# Mutating a nanobody against an AraC/XylS-type protein

The target was a *Flavobacterium* protein containing an AraC/XylS-type helix-turn-helix domain, and the sequence used may represent only one domain of it. The binding site lay mostly on helices, with a few loop residues.

Target sequence: MRKLQNYSAKMIDRLLLFTKYKNKIIQTSIKNTLQTLNSFDEQKKQEYLLTLDQVVVAEKIFLNRNLVIRDLSKKTSIPVHQLSILINTQYNLRFQDYINIKRVSYFIDNVDNLNWKKLTIEGMAWHSGFKSRTTCFRAFLKHTGKSPSDYFKFIKDRSQE

Starting nanobody: QVQLVESGGGSVQAGGSLRLSCAASGSTVSRYYIGWFRQAPGKEREGVAALIPVLNLTYYADSVKGRFTVSLDNAKNTVYLQMNSLKPEDTALYYCAAGKRLLLFGINPEDFDYWGQGTQVTVSA

A model of the two together, with the target as the first chain:
Amino acid sequence: MRKLQNYSAKMIDRLLLFTKYKNKIIQTSIKNTLQTLNSFDEQKKQEYLLTLDQVVVAEKIFLNRNLVIRDLSKKTSIPVHQLSILINTQYNLRFQDYINIKRVSYFIDNVDNLNWKKLTIEGMAWHSGFKSRTTCFRAFLKHTGKSPSDYFKFIKDRSQE
Amino acid sequence: QVQLVESGGGSVQAGGSLRLSCAASGSTVSRYYIGWFRQAPGKEREGVAALIPVLNLTYYADSVKGRFTVSLDNAKNTVYLQMNSLKPEDTALYYCAAGKRLLLFGINPEDFDYWGQGTQVTVSA
């Protein structure tokens, strides 16, 4: 009785130790696999970021007033859901905000362009890819904290200080 | 909350080069307006360079333009300041900073929310 109980207790202890050891090996293997997949995902993420930058920045696709994420997906060959995830994780932006910050930047870069000398704010917004002055105003407010007029006044005032 | 740690400072002779690193943790650095600042003894902290990663846009103070280059390594979550043709007047404590608002004009300390501890750069004549 006690010898059989001691044998069974010893066998149970060995099984528990083996199970614990096997669980540690399995968890280590899962962790290593996740680290390998994360490294592969990081390389693919960098490739996607280069492609995204080429299409959006170099081709100025943000000037298309009717741009939707499906259009960007077609241009980049990146699936729509991966584009959304990429933009959000990399820049903390939704698609429309990602496009609009580039439109605002383009507006700012071109405000003193001789070709824009006679444009109204609405005309400048239109040439920056905005559908309307209202949409442009909201994008400026969101990304600079100021309306277009207030932003350029603010920049002028800071330059004189 | 992003944390920033500068490294790569040191002593160098005039005309030499150094590369400063700003390692970010706790958040992705490309989400921020990134600035490099410096402070010489007895002087105010001044903006040196800035990077807006989402726009791939850089800005440089006139005093360093053509000599300094800012860059980003997304995989390492690290921003670099390459400093070439160093002059004694570049001697300062250099800081990396991150700002939440992405479209700012200039490099003003008030617009940055997170700061590193700084790394000393000393340029001998």

Residues are numbered sequentially along each chain, not by an antibody scheme. Of the nanobody's three binding loops, CDR1 met target residues Thr89 to Asn92, CDR2 lay against Tyr91, Tyr98, Ile101, Lys102 and Ser105, and CDR3 reached Ile101, Ile155 and Arg158.

All structures and outcomes here are computed predictions, plausible but untested by experiment. Each variant was made from, and compared with, the best design so far, called the baseline.

## L55D

Replacing Leu55 in CDR2 with aspartate was predicted to weaken binding greatly. The leucine had rested against target Ile101, Lys102 and Ser105, whereas the variant could not be placed reliably. Although aspartate might in principle pair with the lysine, losing nonpolar surface and partly burying a charge probably cost more.

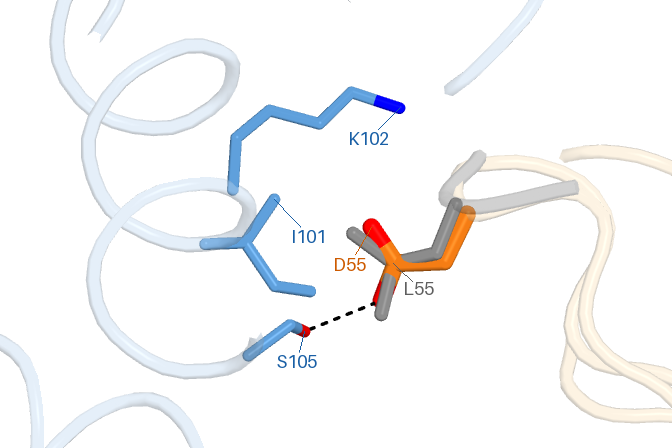
L55D beside target Ile101, Lys102 and Ser105, with the old side chain gray, the new one orange and target residues blue. In every panel, a dashed line is a polar contact in that particular model; a bond that most other predictions lack is treated as absent in the text.

## S30N

Predicted affinity decreased when Ser30 in CDR1 became asparagine. Serine had hydrogen-bonded to target Gln90, including its backbone, and touched Tyr91. The variant had no dependable bound arrangement, perhaps because the longer amide could not reproduce the geometry of the small hydroxyl group.

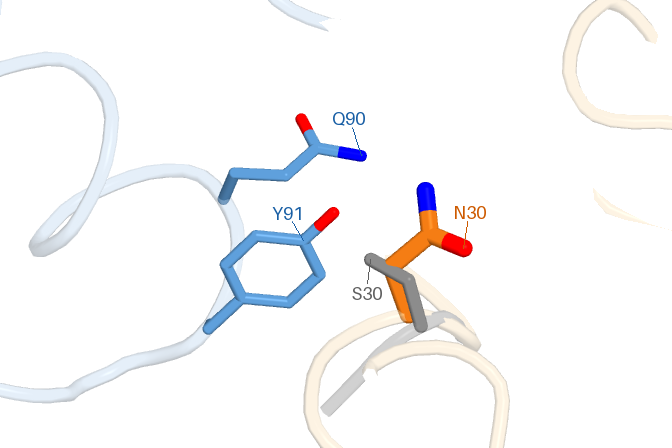
S30N with target Gln90 and Tyr91.

## L55Y

Tyrosine at binder position 55 was predicted to diminish binding sharply. Leucine's fit against target Ile101, Lys102 and Ser105 gave way to an uncertain placement. Tyrosine offers ample nonpolar surface, so its size, flat shape or hydroxyl may have been the obstacle.

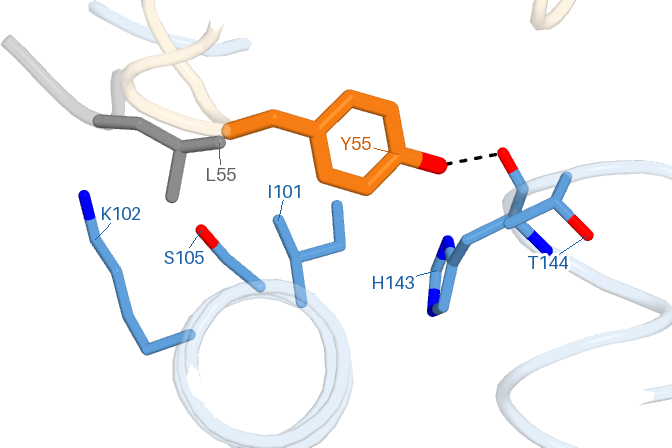
L55Y among target Ile101, Lys102, Ser105, His143 and Thr144.

## D111G

The CDR3 mutation D111G was predicted to be harmless, but brought no gain and was not kept. Asp111 had formed a salt bridge with target Arg158, while glycine made no lasting contact. Binder Ser30 also lost its contact with target Tyr91. The salt bridge may have been dispensable because binder Glu110 paired with the same arginine.

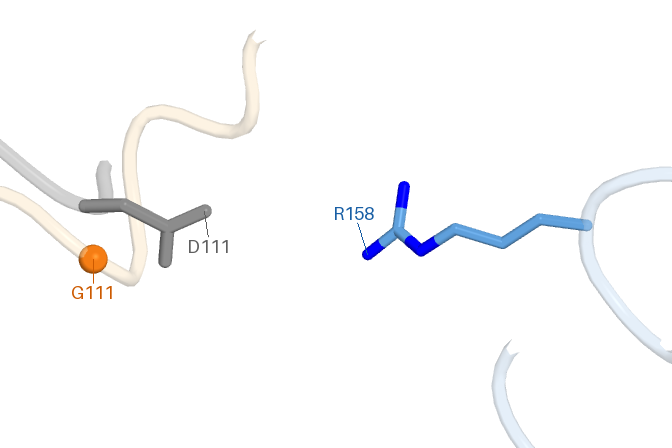
D111G beside target Arg158.

## V54L

Exchanging Val54 in CDR2 for leucine was predicted to be very harmful. Valine had nestled among target Tyr91, Tyr98 and Ile101, with its backbone hydrogen-bonded to Lys102. With leucine, no convincing complex emerged. Since both residues are hydrophobic, the result suggested a space too tight for the longer side chain.

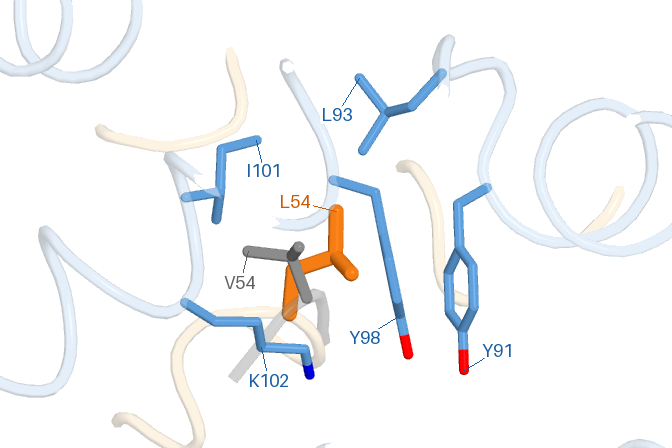
V54L among target Tyr91, Leu93, Tyr98, Ile101 and Lys102.

## V54Y

With tyrosine at binder position 54, predicted affinity decreased steeply. An aromatic ring might have stacked with target Tyr91 or Tyr98, but the nanobody's position became uncertain. As with leucine, added bulk probably disrupted the close fit of valine.

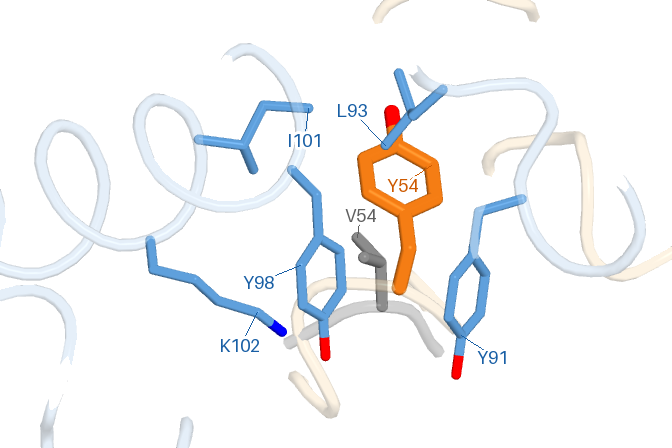
V54Y with target Tyr91, Leu93, Tyr98, Ile101 and Lys102.

## L104I

Changing Leu104 in CDR3 to isoleucine left predicted affinity essentially unchanged. Leucine had only grazed target Tyr151, whereas its differently branched isomer settled against target Ile108. This new hydrophobic contact brought no evident advantage, and the baseline retained leucine.

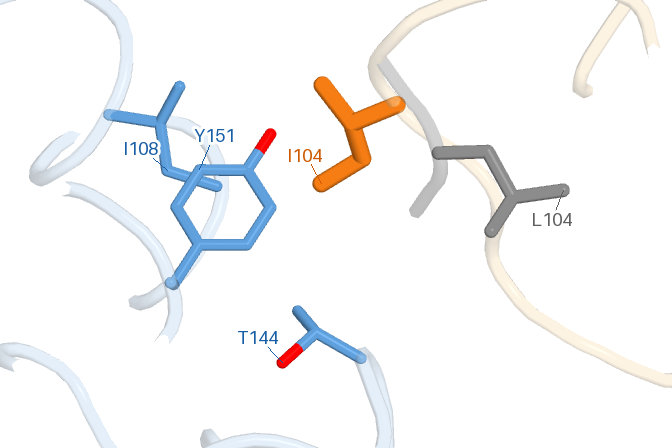
L104I near target Ile108, Thr144 and Tyr151.

## L103W

Tryptophan in place of Leu103 in CDR3 was predicted to be neutral and was not adopted. Leucine had brushed target Thr144 and Tyr151, and tryptophan made only glancing contact with Tyr151. The large ring was apparently accommodated without adding useful packing.

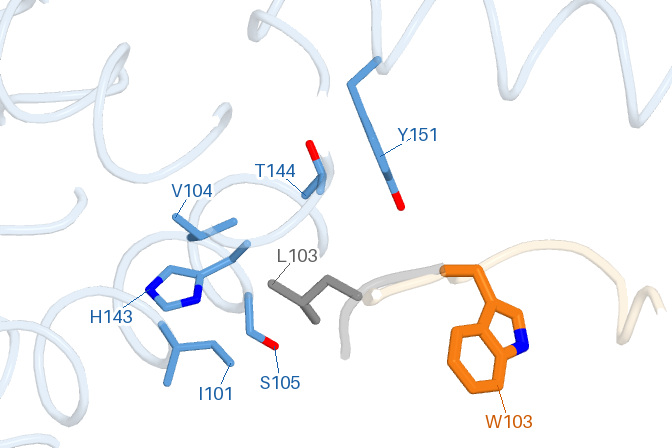
L103W with target residues including His143, Thr144 and Tyr151.

## P53Y

The CDR2 mutation P53Y was predicted to weaken binding severely. Pro53 had scarcely touched target Tyr91, yet the variant could not be positioned with confidence. Proline restricts the backbone, so it may have held the neighboring binder residues Val54 and Leu55 in place.

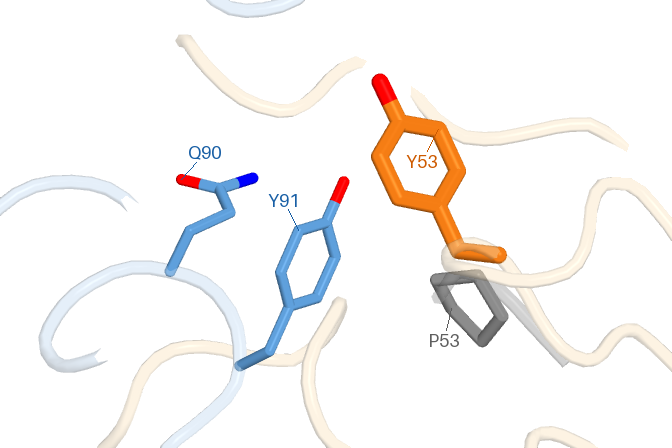
P53Y, laid onto the earlier design's pose, near target Gln90 and Tyr91.

## N56D + F105Y

Together, N56D in CDR2 and F105Y in CDR3 were predicted to diminish binding. Binder Asn56 had lightly touched target Asp53, and aspartate put a second negative charge there. Binder Tyr105 preserved phenylalanine's contact with target Ile155 and also reached Arg158 and Ser159. Elsewhere, binder Leu102 gained contact with target Thr144, while binder Ser30 lost contact with target Tyr91. Charge repulsion was a plausible cause, but neither mutation was tested alone.

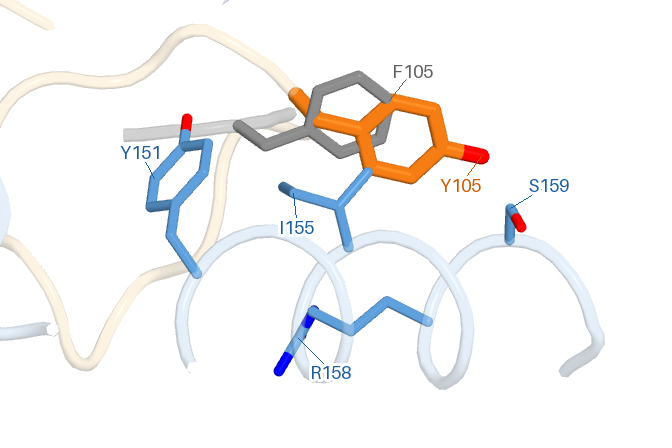
F105Y beside target Tyr151, Ile155, Arg158 and Ser159.

## F105G

Replacing binder Phe105 with glycine was predicted to strengthen binding. The ring had leaned on target Ile155, while glycine only skimmed Ile155 and Arg158. However, binder Leu103 now lay against target Tyr151 and Phe154. Removing the ring, or freeing the backbone, may have let CDR3 settle onto this aromatic surface. The variant became the baseline.

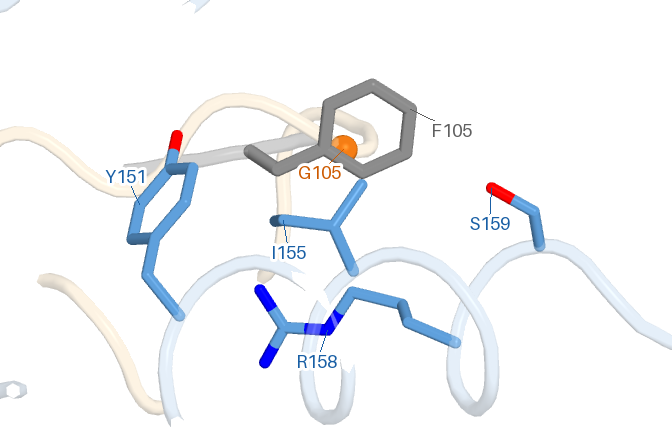
F105G with target Tyr151, Ile155, Arg158 and Ser159.

## V54I

Isoleucine at binder position 54 was predicted to be harmful. Like valine, it contacted target Tyr91, Tyr98 and Ile101 and made the backbone hydrogen bond to Lys102. The contacts therefore did not explain the loss, although crowding would be consistent with the leucine and tyrosine results.

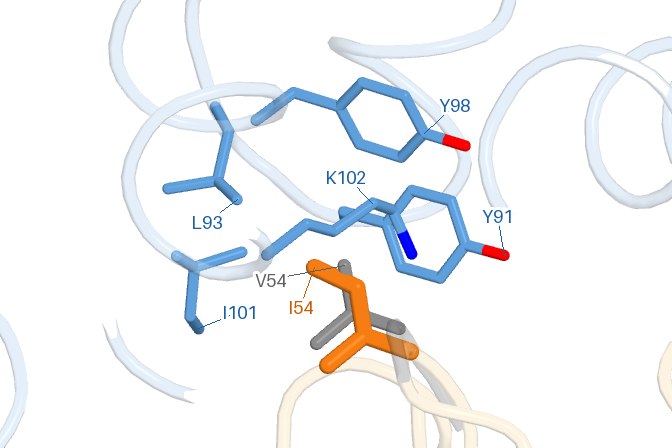
V54I among target Tyr91, Leu93, Tyr98, Ile101 and Lys102.

## L104I + N108K

Predicted affinity increased with the CDR3 pair L104I + N108K, and both were carried forward. In the baseline, binder Leu104 already touched target Ile108 and made a backbone hydrogen bond to Tyr151. Isoleucine kept these interactions and added contact with target Ser105. Binder Lys108 lay against target Arg158, as asparagine had, despite the like charges.

L104I alone had been neutral, but that was before F105G was introduced. The gain could thus have come from either mutation or from their combination.

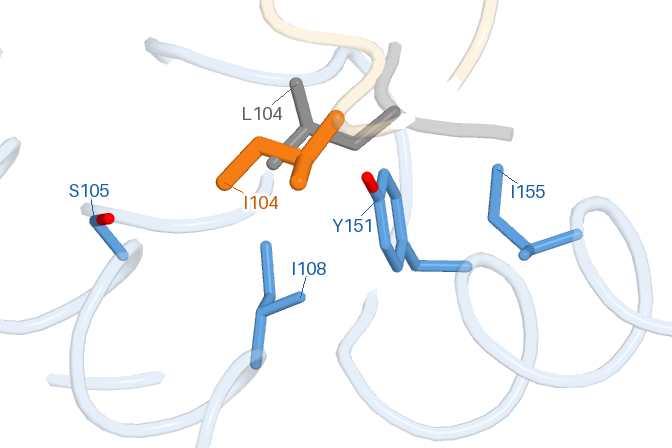
L104I beside target Ser105, Ile108, Tyr151 and Ile155.

## V54I revisited

On this baseline, V54I was predicted to diminish binding greatly. Isoleucine again preserved valine's contacts, but binder Leu55 lost its hold on target Ile101, while binder Leu102 gained contact with target Ser105. The extra carbon may have been accommodated at the expense of the neighboring Leu55.

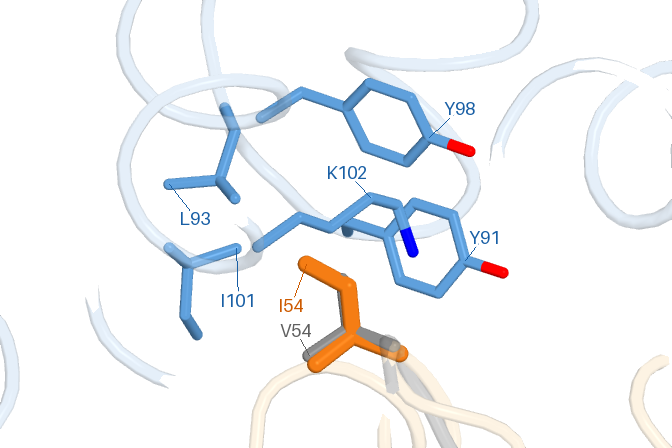
V54I with target Tyr91, Leu93, Tyr98, Ile101 and Lys102.

## R31Y

Substituting tyrosine for Arg31 in CDR1 was predicted to boost binding. Tyrosine retained the hydrogen bond to the backbone of target Thr89 and the contacts with Tyr91 and Asn92, and it added packing against Thr89 and Gln90. A rigid ring probably covered this junction of helix and loop better than flexible arginine did. R31Y joined the baseline.

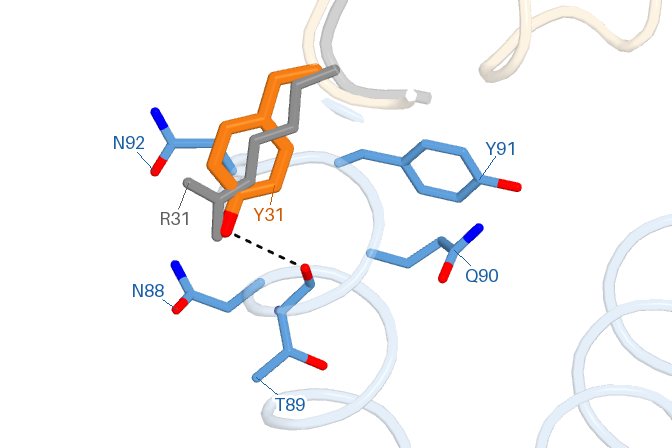
R31Y alongside target Asn88, Thr89, Gln90, Tyr91 and Asn92.

## S30G

Glycine at binder position 30 was predicted to weaken binding. Serine's hydrogen bond to the backbone of target Gln90 disappeared, leaving only faint contact with Gln90 and Tyr91. Taken with S30N, this suggested that the position needed both small size and a hydrogen-bonding group.

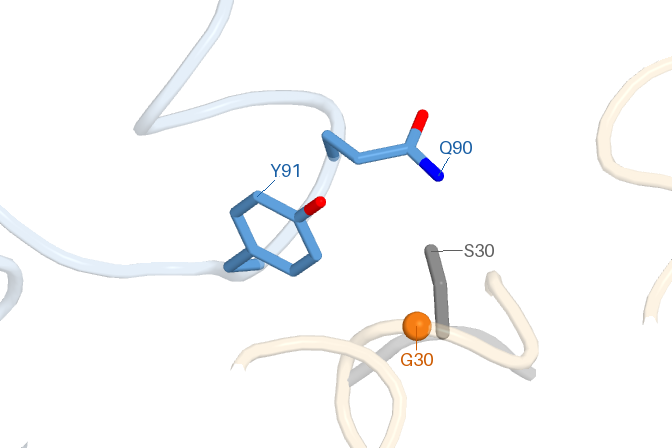
S30G near target Gln90 and Tyr91.

## L55N

Predicted affinity decreased sharply when binder Leu55 became asparagine. No reliable arrangement replaced leucine's packing on target Ile101, Lys102 and Ser105. Asparagine is uncharged and of roughly similar size, so this result and L55D both pointed to a need for nonpolar surface.

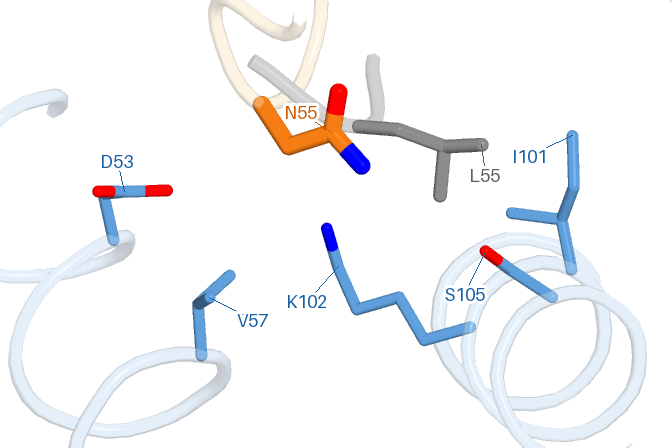
L55N, laid onto the earlier design's pose, with target Asp53, Val57, Ile101, Lys102 and Ser105.

## P53V

Valine in place of binder Pro53 was predicted to be highly harmful. Both residues made only marginal contact with target Tyr91, so direct interactions offered no explanation. Because compact valine and bulky tyrosine both fared poorly, proline's effect on loop shape seemed more important than its size.

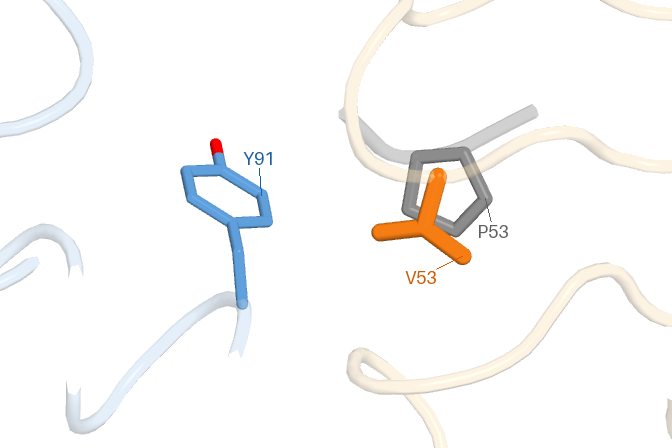
P53V beside target Tyr91.

## R31Y + L104I + F105G + N108K

The best design overall carried these four mutations. Its interface was modelled with confidence, and it was predicted to bind far more strongly than the starting nanobody.

Final sequence: QVQLVESGGGSVQAGGSLRLSCAASGSTVSYYYIGWFRQAPGKEREGVAALIPVLNLTYYADSVKGRFTVSLDNAKNTVYLQMNSLKPEDTALYYCAAGKRLLIGGIKPEDFDYWGQGTQVTVSA

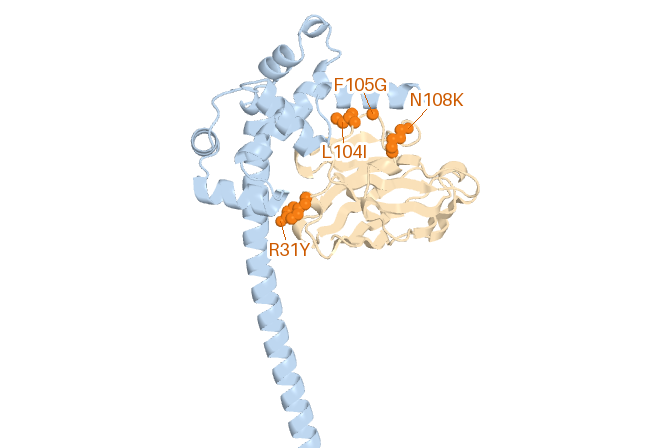
The final complex, with the target pale blue, the binder pale orange and the side chains that differ from the start as orange spheres.

## What the target wants from a binder

The predictions were strictest in CDR2. They favored proline at binder position 53, probably for loop shape, a compact valine at 54 against target Tyr91, Tyr98 and Ile101, and an aliphatic leucine at 55 against target Ile101, Lys102 and Ser105. In CDR1, they favored a small hydrogen-bonding serine at 30 for target Gln90 and an aromatic tyrosine at 31 across target Thr89 to Asn92.

CDR3 was more tolerant. The favored loop had glycine at 105, with hydrophobic Leu103 against target Tyr151 and Phe154. Binder Ile104, adopted together with Lys108, rested on target Ile108. The binder's acidic Glu110 and Asp111 paired with target Arg158, although Asp111 appeared dispensable in the starting design.

The predictions argued against replacing binder Pro53 or Ser30, enlarging Val54 even by one carbon, and putting polar or bulky aromatic residues at 55. Less certainly, they also disfavored a negative charge at binder position 56, next to target Asp53.